# Reshaping a nanobody against a Chloroflexota aldolase-family protein

The target was a class II aldolase/adducin family protein from Chloroflexota. Its binding site was a patch of helices and loops.

Target sequence: MKWEKERKAVLETACKMLELGLTVGSSGNVSLRLGGEELLAITPSGHYYDELSPEDIIVTDFEGEVIEGEGAPSIELMMHVAIYKARPDVRAIVHFHSPFASVVAVMGDEIPPILEDQKVFLRGEVKVVPHLPPGSKELAEEVVKALGMQNAVILQNHGAVCVGPGLKEALNACLYLEKTAMAFVFATLAGRARLSHPGERRWT

Starting nanobody: EVQLQASGGGLVQAGGSLRLSCAASRSISEFYVMGWYRQAPGKQRELVASINSDGRTAYPDSVKGRFAISRDNAENTVYLQMNSLKPEDTAVYYCNTVTPDLKTFWGQGTQVTVSS

Structure prediction before any mutation:
Amino acid sequence: MKWEKERKAVLETACKMLELGLTVGSSGNVSLRLGGEELLAITPSGHYYDELSPEDIIVTDFEGEVIEGEGAPSIELMMHVAIYKARPDVRAIVHFHSPFASVVAVMGDEIPPILEDQKVFLRGEVKVVPHLPPGSKELAEEVVKALGMQNAVILQNHGAVCVGPGLKEALNACLYLEKTAMAFVFATLAGRARLSHPGERRWT
Amino acid sequence: EVQLQASGGGLVQAGGSLRLSCAASRSISEFYVMGWYRQAPGKQRELVASINSDGRTAYPDSVKGRFAISRDNAENTVYLQMNSLKPEDTAVYYCNTVTPDLKTFWGQGTQVTVSS
């Protein structure tokens, strides 16, 4: 099997994404840039990750042509390709649907720099991309723009994307995004709760 | 719509240095990234250096510490300084860029040959 080590690593990362609660069912996708060439290994569309084997991971070029594997690549393939084109330092991408990143995706608010590990692992603020059709050129362009040089971006009414120099770093960034989103959501709710009940606060 | 002109290749002895240049037909401050790639006979093209719009650089381990990418926005030119050259660095070197509409443009190759 060509690219066996890399395809196995992509599958293992997708399975770990599911185990860690970063996604449910068959949602989300994971890719790895192959060497310095314009190739990537990516999860297939429409499959439960715990039912896949390494040969089900698809290898494509940056034009979307399937080089290895028999299934269809993720419908988000072109979003992954766009990021790899704009960010040669990025070698792995995880798209996921975690609970608190999803809350922020519904809120539509950018997460400002609020935690130290956010600065270290996500490289700053986390922007929210406007809601656009999955697989569209427009979504890919807005994701690249919003991601900038950071390691995370949230997709309004959809989910989130994290990137890294390898699969471990990209998956780790997902965990830090989820933690950061949780802190942001609860801090926001606490402020709104106090403002919603001013009469009760006079008994402090 | 972007033309890239790579130059500066040649023959050099092992341990020597070369500086490659990539001149662009448009302002390089507009691009997401500019990169240098190489392709040796019978091998796949590989990245050797990149520089992003904010000046951050990236290198594979095979050249890290020996190669340095830089840019000059006023001259619309990106440079690759190659030091401590080895025979395995022998390849055709290409520069490329990615524009805001996510199109990739490649320059013509320049041959680098490192003799022992």

Every structure and binding effect here was a computed estimate, presumably reasonable but never measured. Residues are numbered sequentially along each chain, not by an antibody scheme.

Initially, the binder's CDR1 loop placed Y32 against target A86 and V144, and V33 against target A86 and P88. CDR2 met target P88, D89, R123 and M149, while CDR3 met target K85, E141 and V144. Each step modified the running best, beginning with this design, and all swaps were in the binder.

## 1. Y32D + V33L

The calculation strongly disfavored Y32D + V33L. The variant could not be placed reliably on the target. A charge beside nonpolar target A86 and V144, or a longer side chain against P88, may have fitted poorly.

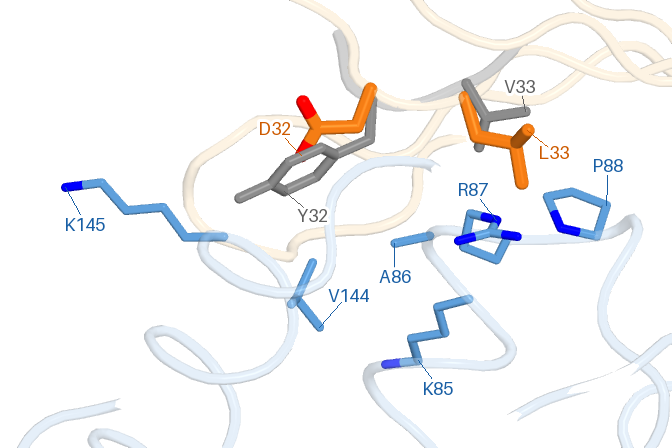
Y32D + V33L laid onto the earlier pose near target A86, P88 and V144, with old side chains gray, new ones orange and target residues blue. The close-ups each come from a single predicted structure, whose polar contacts are dashed; the text goes by what most predictions agree on, which may be fewer bonds.

## 2. Y32F + D101E

Y32F + D101E was expected to give a weaker binder. Without its hydroxyl, the ring at 32 kept target V144 but lost A86. Binder D101 had grazed target K137 and E141, whereas glutamate found no lasting partner. Either loss could have mattered.

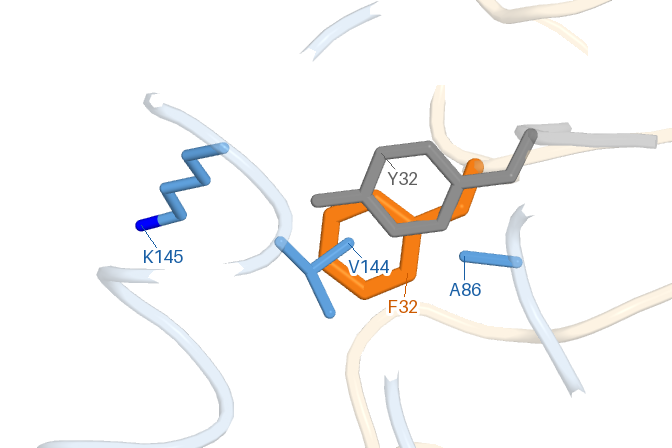
Y32F with target A86, V144 and K145.

## 3. N52D + R56L

N52D + R56L was predicted to be very harmful. Binder N52 had rested on target M149, and binder R56 against the similarly positive target R123. Removing that repulsion might have seemed useful, but the pair left no dependable binding geometry to interpret.

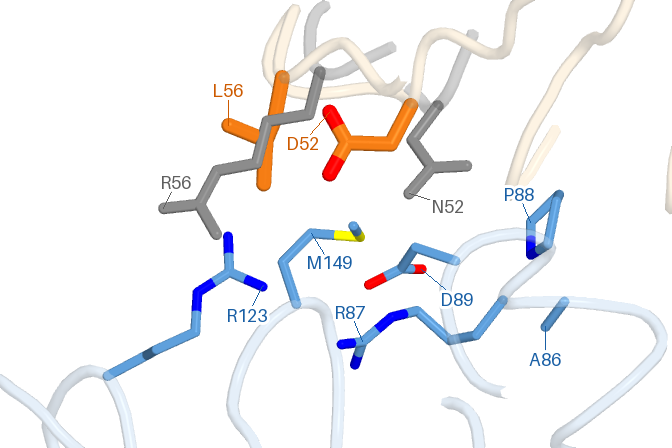
N52D + R56L with target D89, R123 and M149.

## 4. S50W + D101N

S50W + D101N was disfavored by the calculation. Serine had reached only target P88, while tryptophan also covered D89 and M149. Binder N101 brushed target K137 and E141, as aspartate had. The broader contact did not explain the decline.

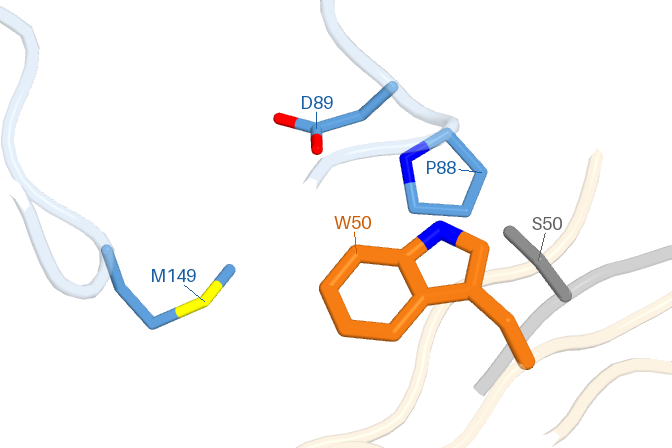
S50W with target P88, D89 and M149.

## 5. R56D + V98Y

A much weaker binder was expected from R56D + V98Y. Aspartate could in principle have attracted target R123, but no credible complex emerged. Binder V98 had sat against target K85, where a bulky tyrosine may have lacked room.

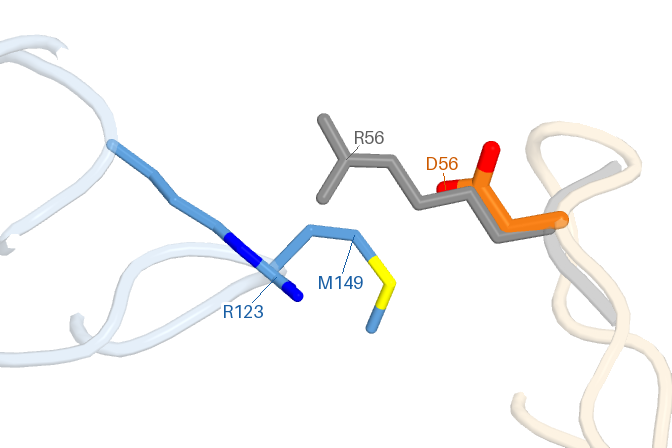
R56D laid onto the earlier pose beside target R123 and M149.

## 6. S50Y + S53N + L102F

The calculation favored S50Y + S53N + L102F, which became the running best. Binder Y50 kept target P88, added D89 and M149, and hydrogen-bonded to D89. Binder F102 retained leucine's contacts with target E141 and V144, reached A82, and formed a backbone hydrogen bond to K85. Position 53 stayed uninvolved.

The pose also shifted: binder R56 left the like charge of target R123 and took over the contact with target M149 from binder N52. Both new rings plausibly improved packing, though neither was tested alone.

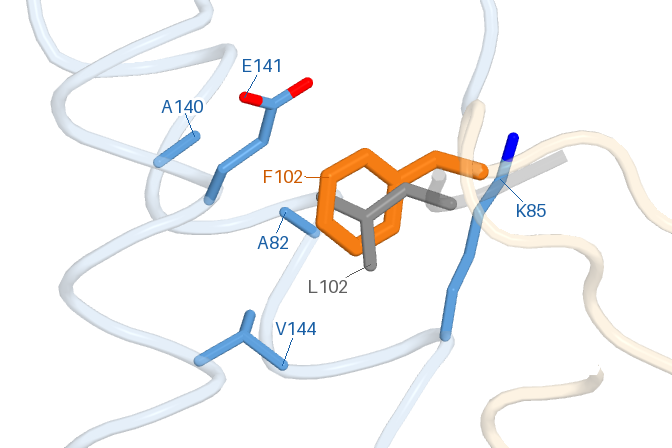
L102F with target A82, K85, E141 and V144.

## 7. V33F + D101Y

V33F + D101Y was heavily disfavored by the calculation, and the binder's placement became uncertain. Valine had fitted against target A86 and P88, while aspartate had only skimmed target K137. Crowding by either new ring was a possible cause.

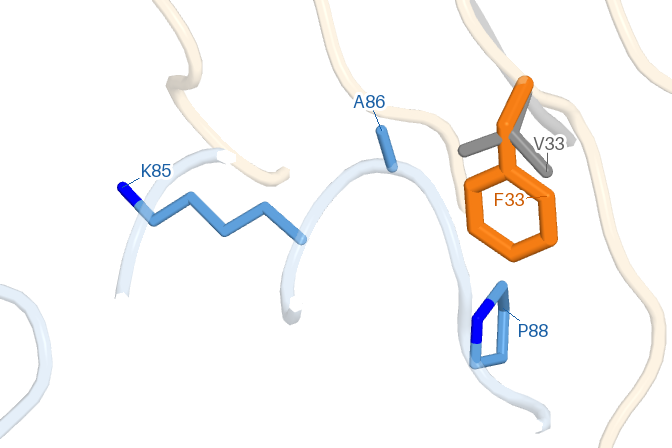
V33F with target K85, A86 and P88.

## 8. Y50Q + F102E

Y50Q + F102E was expected to bind far more weakly. The nanobody adopted a different pose, with Q50 hydrogen-bonding to the backbone of target S45 and A72. Binder E102 lay against target I75, P134 and the like-charged E76, and hydrogen-bonded to H95, H97 and H158. Losing both rings probably removed packing that had held the earlier pose.

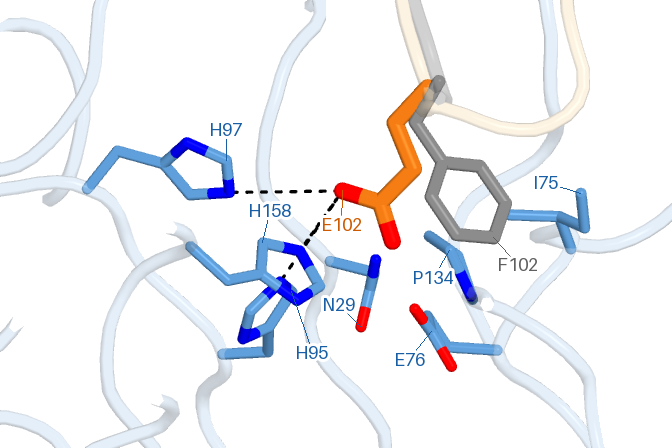
F102E with the old binder laid onto the new pose, near target E76, H95, H97 and H158.

## 9. V33G + Y50S + R56G

Severe harm was predicted for V33G + Y50S + R56G, and no trustworthy pose remained. The old side chains had together covered target A86, P88, D89 and M149. Shortening all three likely stripped away too much contact surface, and the glycines may have loosened the loops.

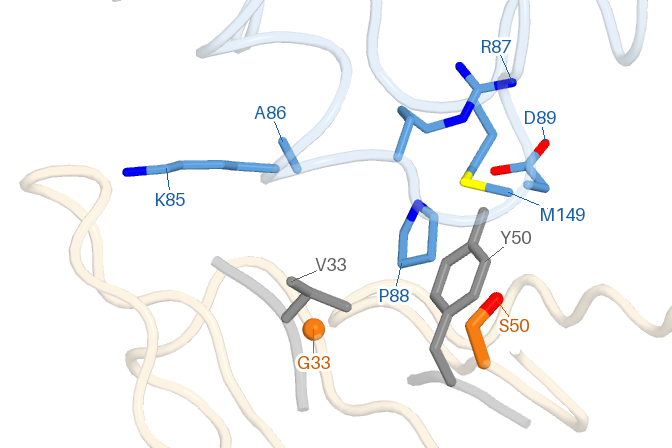
V33G + Y50S with target A86, P88, D89 and M149.

## 10. D54E + R56N

D54E + R56N was predicted to be helpful, and both swaps were carried forward. Neither acid at 54 held a steady contact, and binder N56 leaned on target M149 as arginine had. Shedding positive charge may have helped, but the contacts offered no clear explanation.

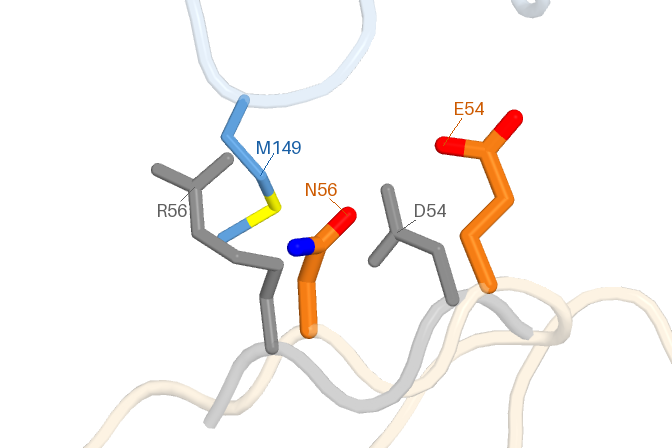
D54E + R56N with target M149.

## 11. Y50L + T57M + T104E

The calculation sharply disfavored Y50L + T57M + T104E and found no reliable arrangement. Leucine could not reproduce tyrosine's hydrogen bond to target D89. Binder T57 had only brushed target M149, and binder T104 had brushed target E38 and K85. Glutamate near E38 may have added repulsion.

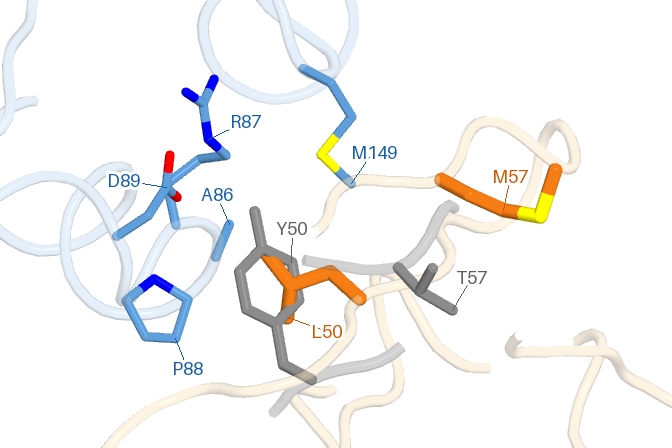
Y50L + T57M with target P88, D89 and M149.

## 12. Y50A + A58M

Y50A + A58M was expected to be a stronger binder and became the running best. Alanine at 50 kept only target P88, giving up the hydrogen bond to D89. Meanwhile position 58, formerly just grazing target M149, now covered P88, D89 and M149. Flexible methionine apparently took over the surface that tyrosine vacated, suggesting that a loss at one position can be offset from another.

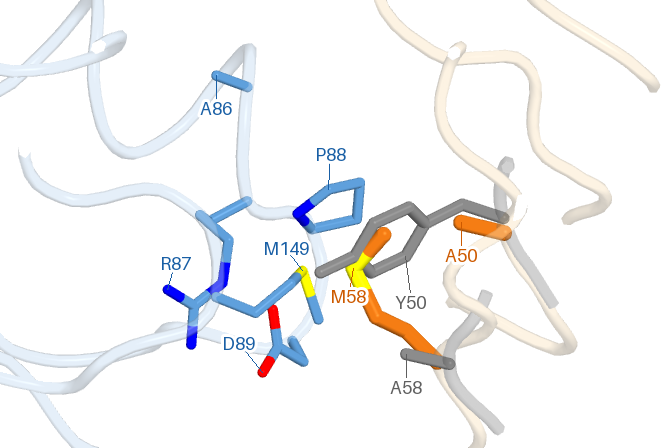
Y50A + A58M with target P88, D89 and M149.

## 13. T57H + T104Y

T57H + T104Y was predicted to be harmful. Histidine, like threonine, scarcely reached target M149. Tyrosine turned light contacts with target E38 and K85 into fuller packing and added F62, so the contacts alone did not account for the setback.

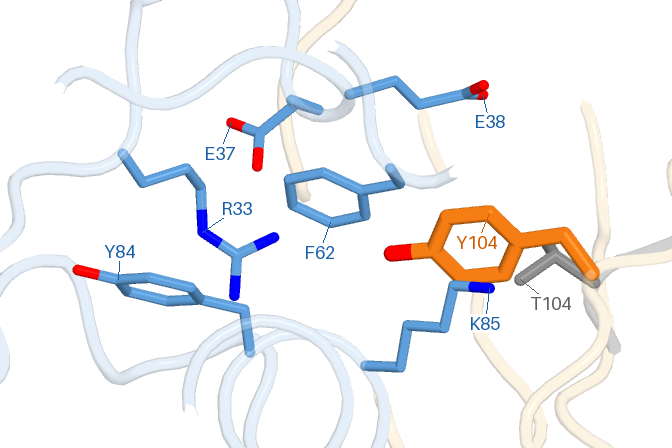
T104Y with target E38, F62 and K85.

## 14. Y32S + T104W

With Y32S + T104W, the design was expected to bind much more weakly, and its position could not be settled. Binder Y32 no longer had a stable target contact, but may have supported its own loop. Alternatively, tryptophan may have been too large beside target E38 and K85.

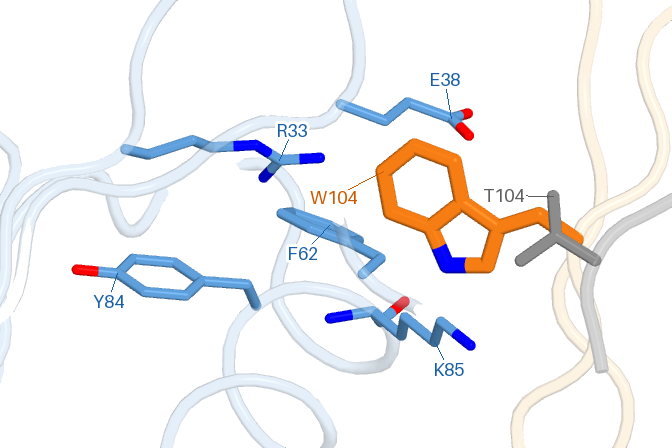
T104W with target E38, F62 and K85.

## 15. V33N + N56S

The calculation disfavored V33N + N56S. Asparagine at 33 traded packing against target P88 for hydrogen bonds to the backbone of K85 and A86, while binder S56 still met target M149. The new bonds may not have repaid the cost of pulling a polar group out of water.

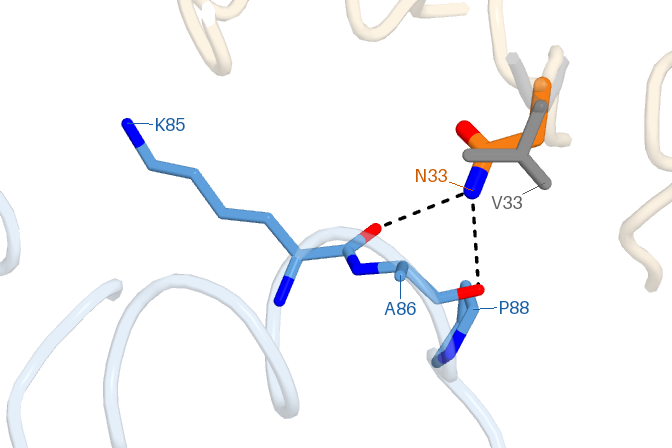
V33N with target K85, A86 and P88.

## The resulting design

The overall best came from step 12 and was strongly favored over the start by the calculation, with a confidently predicted interface. It carried S50A + S53N + D54E + R56N + A58M + L102F.

Final nanobody: EVQLQASGGGLVQAGGSLRLSCAASRSISEFYVMGWYRQAPGKQRELVAAINNEGNTMYPDSVKGRFAISRDNAENTVYLQMNSLKPEDTAVYYCNTVTPDFKTFWGQGTQVTVSS

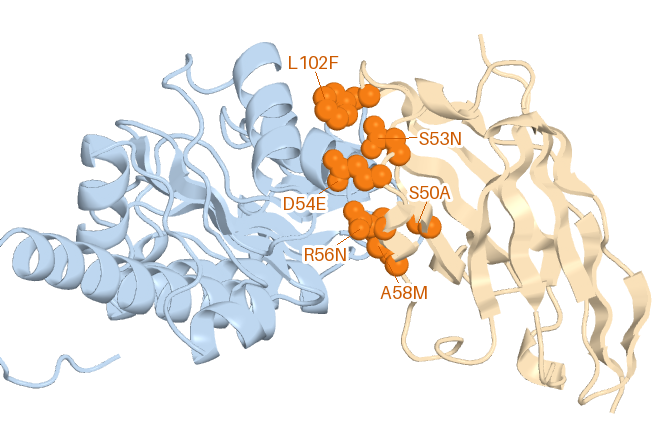
The final complex, with the target pale blue, the binder pale orange and side chains that differ from the start as orange spheres.

## What this target wants

The predictions favored largely nonpolar coverage of target P88, D89 and M149. The best arrangement combined compact binder V33, small A50 and flexible M58, with neutral N56 beside target M149. Tyrosine at 50 had served when position 58 was small.

At the helices, they favored a design with aromatic F102 against target A82, E141 and V144, and with binder V98 against target K85. The framework contributed too: binder Y37, Q44 and L47 met target E37, G35 and P88, respectively, and binder W106 hydrogen-bonded to target E38.

Changes to avoid, by these predictions, included replacing binder Y32, V33 or D101, putting bulky or acidic residues at 104, and making 102 acidic. All came in combinations, so individual blame remained uncertain. Extra contacts or hydrogen bonds alone did not ensure stronger predicted binding.